Side-chain replacements in a minibinder against an HTH cro/C1-type domain-containing protein

Target sequence: MSRPNALGEYLRARRELTDPTDAGLPVVGVRRTPGLRREEVATLAGISADYYLRLEQGRDRNPSPQVLESLARVFRLDAIATEHLLSLSTARPAARRRTPREVVPPGILQLLDAINLPAFVESRMFDVLAANRLAGAVSPNLRPGVNRLRTIFLDPAEQALYPDWEKTAGGLVAGFRASVGGDVDDPRIVQLVGELSLGSDKFRRLWARHDVTALAGGSLALCHPQLGRLELAREKLPIADSGGQILAIYHAEPGSESARALESLRSSAYAATDNPSASGAG

Starting binder, 66 residues: MSKLSKEDYKQLKKLQRKYLNGEFNFDDFFDRLENDDDEDLDDVFKLIIRVVRYYLGDDDFDDDDD

Structure prediction before any mutation:
């Protein structure tokens, strides 16, 4: 069994996903494969076809930044995807990027308690590390120890929260792949990806695409069991010196129905705190 | 770079059925793998690694169009 070749695997995946017309090639005759051929990529990037094949095969693993930038242009990669491509060819093994511990900085824990909006901290593996009560009121799965990829692909109650589930799930997989980089041999990643691949055809297909993206701020729709449809925005704020932890905050347009719904949810969440022995309802 | 063999596919389908039926738990399996030297556990782990590393093409081993 060959050693993993994250760079070559990424190049192949993006080549197969890049529409020839988007790359400036005429579509002539019958194409038997989706995406670009290897020789087309090589021509467009200004390198030999043999050299490009060796990059895909992992026989050359350290192309120049200029070659990588040319390939990024051929594949029409955005800035996040381009940074991902460049990271796959670093001299340092990407598998050694793990943080030594998963401890949320104490100041961030204080901030979570001070925020009057649903907020939580997730690791680079999308484990929830900490969450305020409002986050838990939006979804019971936004609590410490729960993995967000596992629930969105394997928990029907979590899936039911998202009217645009496939969009949300696809974004999470692409964000996860960007966060993982070339670290696919990490046992924690093997376990998570292995479980998701067995439990969900959709995860397996999305993972095979090798998409990468940032889950930067954006709109989010939820179908809350009590509040109905919510139109929210999600902000994701990297936490400095945390090994890739992200603070996520949901908010709504001021004056909107969704903003009023979040206020109602806040009242209900804090009422439950006054009655801890009654909080065990399933 | 080889794809999963036909035998690997058969074993993967068996594992998938056990997982979906609740007869296989990943947390328990990985805990046992860390603590036990069991040849059967090692074989299942190698299959999972192949799935993670080499299940990257357009080949579906289940054509579920419905």
């Amino acid at each position: 069994m060959s050693r993993p070749n994250a760079l070559g695997e990424y190049l192949r995946a993006r080549r197969e996903l890049t529409d020839p017309t988007d790359a400036g090639l005429p579509v002539v005759g019958v194409r038997r494969t989706p995406g670009l051929r290897r020789e087309e990529v090589a021509t467009l990037a200004g390198i030999s076809a043999d050299y490009y094949l060796r990059l895909e095969q992992g026989r050359d693993r350290n192309p120049s930044p200029q070659v990588l930038e040319s390939l990024a242009r051929v594949f029409r990669l955005d800035a996040i995807a381009t940074e991902h491509l460049l990271s796959l060819s670093t001299a340092r093994p990407a598998a050694r990027r793990r943080t030594p511990r998963e401890v949320v900085p104490p100041g961030i824990l204080q901030l979570l308690d001070a925020i009057n909006l649903p907020a939580f901290v997730e690791s680079r593996m999308f484990d929830v590390l900490a969450a305020n009560r409002l986050a838990g009121a939006v979804s019971p799965n936004l609590r410490p120890g729960v993995n967000r990829l596992r629930t969105i692909f394997l928990d029907p109650a979590e899936q039911a929260l998202y009217p645009d589930w496939e969009k949300t799930a696809g974004g999470l997989v692409a964000g996860f792949r960007a966060s993982v980089g070339g670290d696919v041999d990490d046992p924690r990643i093997v376990q998570l990806v292995g479980e998701l691949s067995l439990g969900s055809d959709k995860f397996r297909r999305l993972w095979a695409r090798h998409d990468v993206t940032a889950l930067a701020g954006g709109s989010l729709a939820l179908c809350h069991p009590q509040l109905g449809r919510l139109e929210l925005a999600r902000e994701k704020l990297p936490i400095a010196d945390s090994g890739g932890q992200i603070l996520a905050i949901y908010h709504a347009e001021p004056g909107s129905e969704s903003a009023r719904a979040l206020e109602s949810l806040r009242s209900s969440a804090y009422a439950a705190t006054d009655n801890p022995s009654a909080s065990g309802a399933g | 770079m080889s794809k999963l063999s036909k035998e690997d596919y058969k074993q993967l389908k068996k594992l998938q059925r056990k997982y979906l039926n609740g007869e296989f738990n990943f947390d328990d399996f990985f805990d046992r793998l860390e603590n036990d030297d069991d040849e059967d556990l090692d074989d299942v782990f190698k299959l999972i690694i192949r799935v993670v590393r080499y299940y990257l093409g357009d080949d579906d081993f289940d054509d579920d169009d419905d």

The site lies mainly along the target's helices and loops from R177 to H210. It mixes nonpolar side chains, such as V184, V190, L198 and W207, with charged ones, such as D185, E195, D201 and R204. All structures and effects on binding here are computed estimates, and none has been tested experimentally.

The starting binder, which the model cannot place on the target with confidence, is the best design so far as we begin. Replacements always refer to binder positions.

1. F26H and D27L in helix 2, with R50L and L56Y in helix 3, give a predicted loss. Two charges become leucines, while two nonpolar side chains gain polar groups. Neither version has a dependable pose, so contacts cannot explain the result.

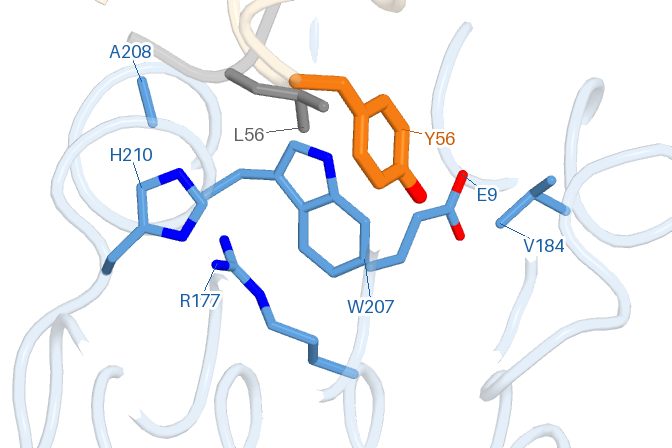
L56Y near target R177, V184, W207 and H210, with the old side chain gray, the new one orange and target residues blue. In every panel, a dashed line is a polar contact in that particular model; the text goes by what most predictions agree on, which may be fewer bonds.

2. L15K in helix 1, together with V52F, R53A and Y54Q in helix 3, ranks lower. Putting lysine in place of leucine could disturb packing between helices, but the placement stays uncertain and the four effects cannot be separated.

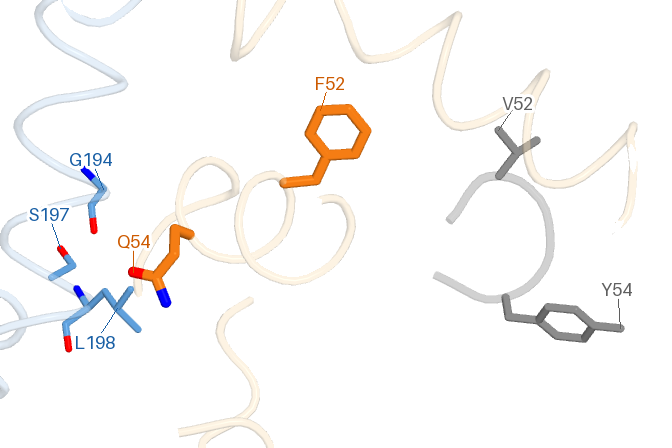
V52F and Y54Q with target G194, S197 and L198, the old binder overlaid on the new pose.

3. With Q16W alone, the binder is less likely to bind, by the model. A flexible amide on helix 1 becomes a bulky aromatic ring. The loss belongs to this replacement, though there are no reliable contacts to say why.

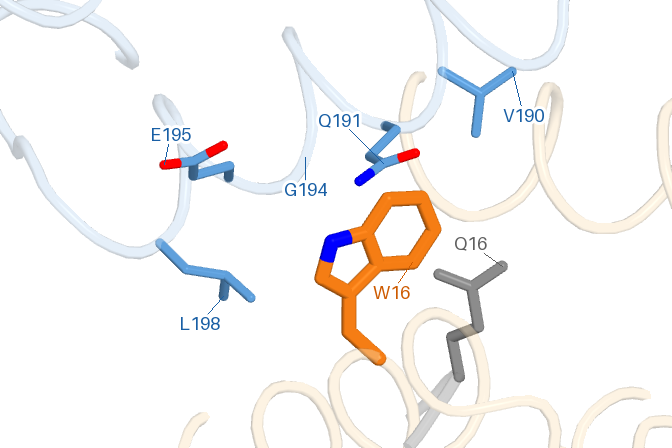
Q16W with target V190, Q191, G194, E195 and L198, the old binder overlaid on the new pose.

4. For F26M in helix 2 plus R50L, R53N and Y55I in helix 3, predicted binding is weaker. The mutant gives up two rings and two arginines, making an acidic binder more negative still. Its position on the target remains unresolved.

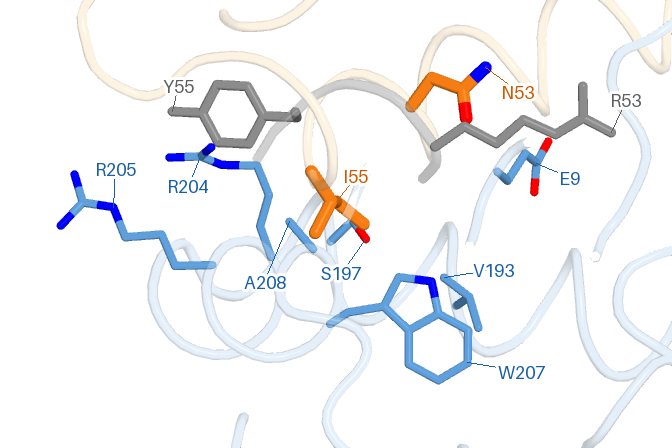
Y55I and R53N near target V193, S197, R204 and W207, the old binder overlaid on the new pose.

5. Q16Y, F26N, I48Q and L56V, spread over all three helices, rank lower. Asparagine and glutamine replace hydrophobic side chains, which might weaken either the fold or a binding surface. Without a trustworthy pose, that is only a guess.

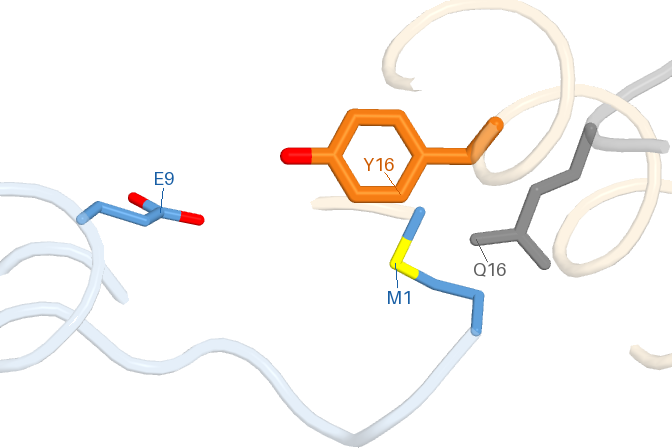
Q16Y with target M1 and E9, the old binder overlaid on the new pose.

6. A predicted loss follows F26Q and F30Y in helix 2, Y55F in helix 3 and D60S in the tail loop. Helix 2 becomes more polar and the tail sheds a charge, but no dependable interface emerges to interpret.

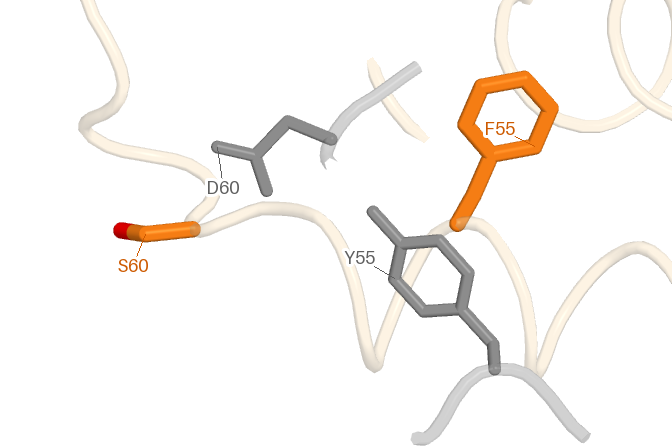
Y55F and D60S, the old binder overlaid on the new pose, with no target residue near enough to draw.

7. Combining Q16Y in helix 1, Y54A and Y55E in helix 3 and F61D in the tail makes binding less likely, by the model. The binder's far end loses three rings and gains two acids, plausibly leaving less surface to bury. Docking is again uncertain.

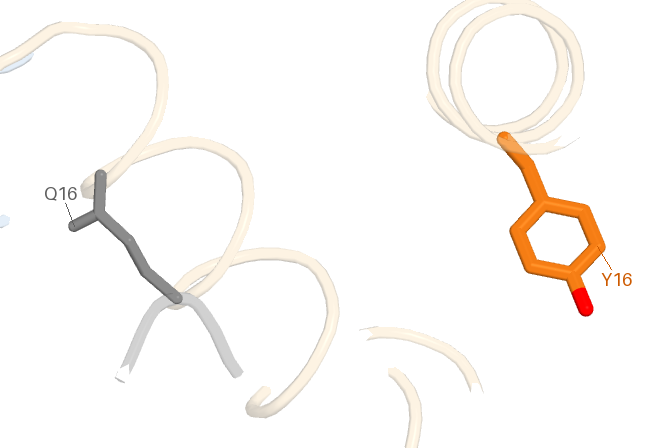
Q16Y, the old binder overlaid on the new pose, with no target residue near enough to draw.

8. V52W on its own ranks lower. Tryptophan needs far more room on helix 3 than valine, so crowding is possible, but neither pose is firm enough to show it.

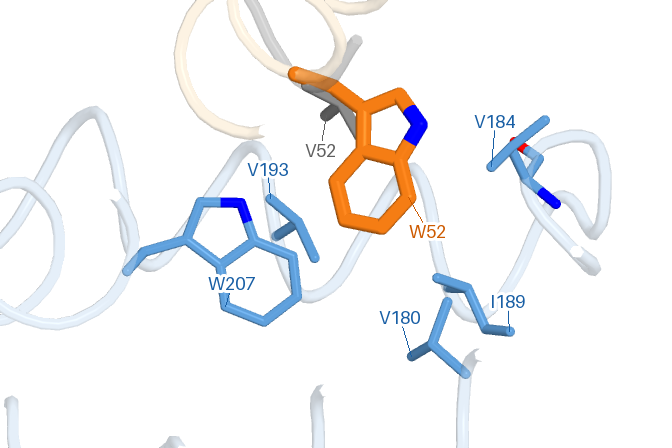
V52W with target V180, V184, I189, V193 and W207, the old binder overlaid on the new pose.

9. I48L on its own is a predicted gain. The binder now has a confident pose, with L48 on helix 3 resting against target V190. Leucine is the same size as isoleucine but branches farther from the backbone and suits helices better, so it may steady the helix or fit this nonpolar surface more easily. This becomes the best design so far.

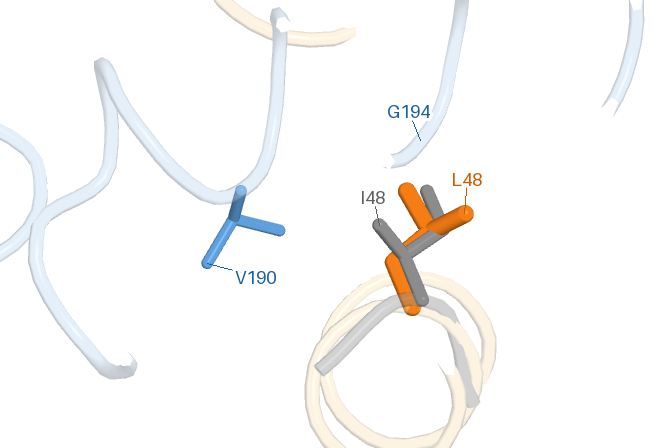
I48L with target V190 and G194, the old binder overlaid on the new pose.

10. F45Y in helix 3 leaves predicted binding about the same. The pose shifts, yet either ring lies against target V190. The ring apparently does the work, and the added hydroxyl is merely tolerated. The I48L mutant remains the best design so far.

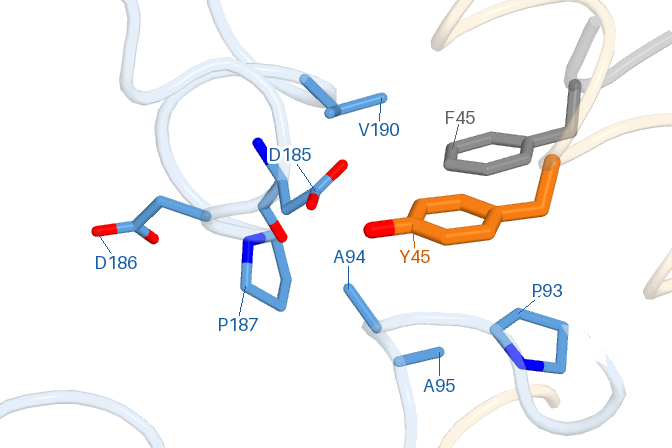
F45Y near target D185, D186, P187 and V190.

11. With D42E and Y54I in helix 3 and D62P and D63E in the tail, predicted binding is weaker. Y54 packs against target A208 and makes a backbone hydrogen bond to target H210, whereas I54 holds no steady contact. The pose moves, and binder Y55 takes up A208 instead. The other three positions have no lasting contacts before or after, so Y54I is the likeliest cause, though it is not isolated. None of the four is kept.

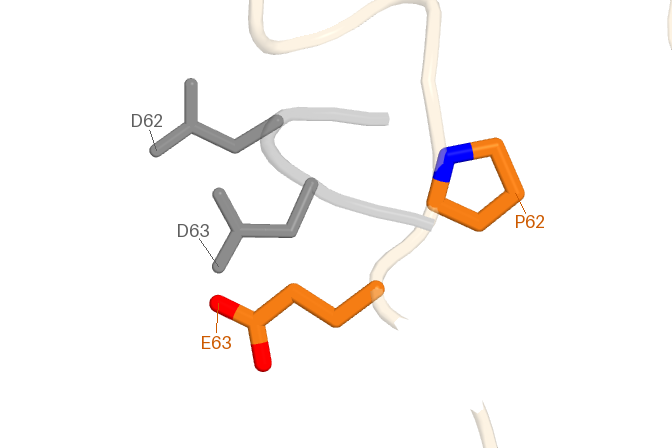
D63E and D62P, the old binder overlaid on the new pose, with no target residue near enough to draw.

12. Q16K in helix 1, F45Y and G57E in helix 3 and D58G in the tail together rank higher. Q16 hydrogen-bonds to target D201 and to the backbone of target L198. In the shifted pose, K16 loses the backbone bond but still packs on L198 and forms a salt bridge with D201. Lysine's long stem and charged tip suit that pair, and may outweigh repulsion from nearby target R204. Y45 stays on target V190 and made little difference alone. Positions 57 and 58 have no steady contacts, though they could alter how helix 3 ends. All four enter the best design so far.

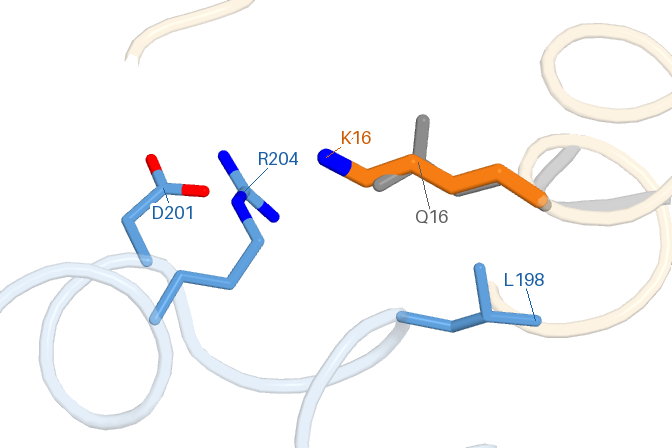
Q16K with target L198, D201 and R204, the old binder overlaid on the new pose.

13. Y19H in helix 1, D27Y and F30Y in helix 2 and D62Q in the tail bring a large predicted loss. The pose is no longer reliable. In the best design so far, Y19 hydrogen-bonds to target E195 and packs against E195, L198 and G199. D27 hydrogen-bonds to target Q191, F30 covers target P187, V190 and Q191, and D62 has no steady partner. Histidine's shorter reach, extra bulk at 27 or a hydroxyl in the nonpolar contact at 30 could each be responsible.

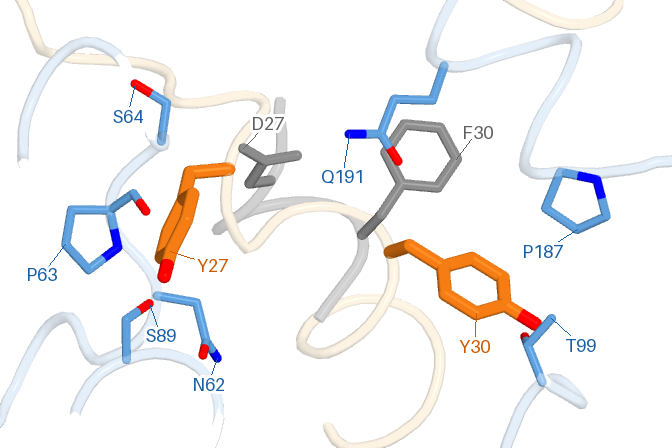
F30Y and D27Y near target P187 and Q191, the mutant overlaid on the earlier design's pose.

14. Y19H and N21Y in helix 1, E34Q in helix 2 and V52I in helix 3 make the binder much less likely to bind, by the model. Confidence in the pose collapses. Before the change, N21 has no steady contact and E34 only grazes target R97, while V52 sits against target V190 and V193, where isoleucine may be too large. Y19H appears in both this mutant and the previous one, which suggests that tyrosine's ring and hydroxyl matter, although it is never tested alone. Neither mutant is carried forward.

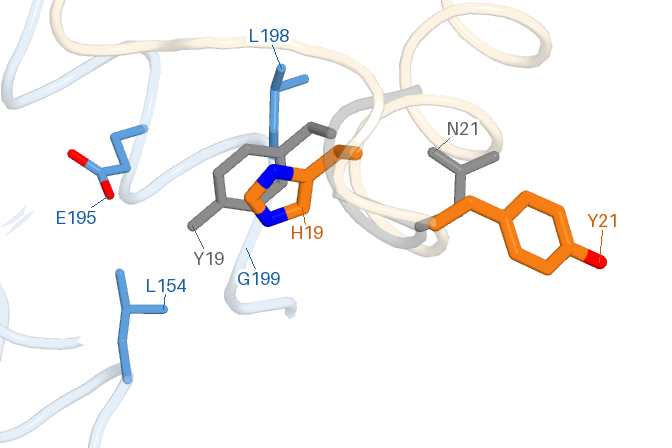
Y19H and N21Y with target L154, E195, L198 and G199, the mutant overlaid on the earlier design's pose.

15. For E39D, Y55L and L56F in helix 3 plus D59G in the tail, predicted binding is stronger. L56 touches target V184, V193 and W207. As the pose shifts, F56 leaves V193, keeps the other two and reaches target V180, G181, G182 and I189, so the broad ring seems to fill this nonpolar pocket better. L55 retains the backbone hydrogen bond to target W207 but loses tyrosine's packing on target S197 and R204. Binder F61 now packs against those two and target L198, with a backbone hydrogen bond to R204, perhaps using the freed space. G59 gives up a glancing contact with target A208. D39, unlike the unengaged E39, comes near the like-charged target D60, a possible cost. The credit belongs to the set, and all four are kept.

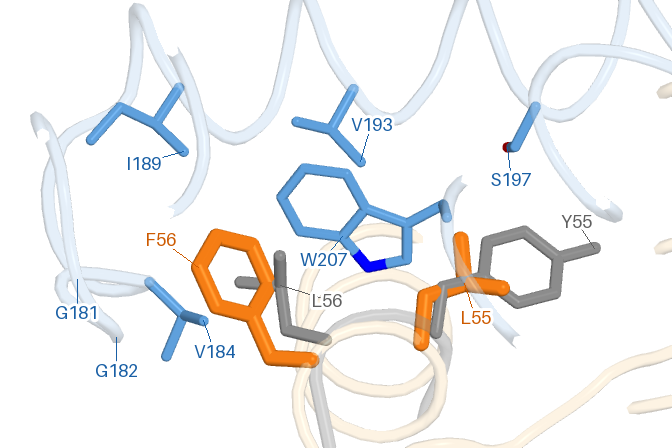
L56F and Y55L near target G181, G182, V184, I189, V193, S197 and W207, the old binder overlaid on the new pose.

Mutant 15 is the overall best, ranking far above the start with a confidently predicted interface. It carries Q16K, E39D, F45Y, I48L, Y55L, L56F, G57E, D58G and D59G.

Final binder: MSKLSKEDYKQLKKLKRKYLNGEFNFDDFFDRLENDDDDDLDDVYKLLIRVVRYLFEGGDFDDDDD

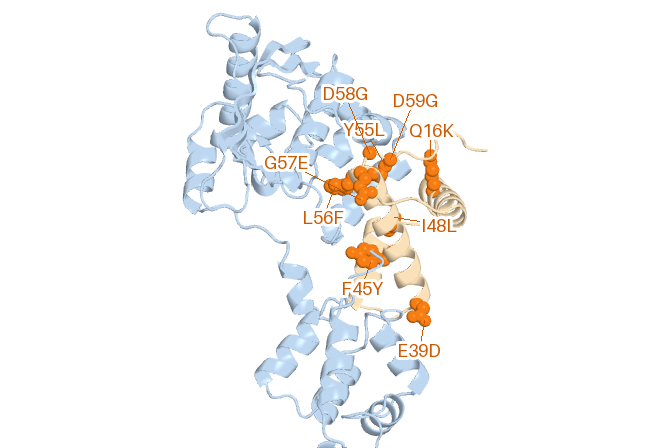
The whole final complex, with the target pale blue, the binder pale orange and side chains that differ from the start as orange spheres.

The predictions favor broad hydrophobic coverage of the target helix from P187 to G199. Binder L12, L15, Y19, F26 and F61 gather around target L198, while binder F30, Y45, I49 and V52 cover target V190. Position 45 accepts phenylalanine or tyrosine, and phenylalanine at 56 suits the pocket by target V184 and W207. Leucine at 48 is the one replacement that helps in isolation, although it is not among the final contacts.

Around this core, the model favors complementary polar groups. Binder Y19 hydrogen-bonds to target E195. Binder K16 and R53 pair with target D201 and D185, and binder D27 and D60 pair with target R150 and R204.

The predictions argue against tryptophan at 16 or 52, at least in the starting binder. More tentatively, since these changes come in groups, avoid histidine at 19, losing the ring at 26 or 54, tyrosine at 27 or 30, and isoleucine at 52.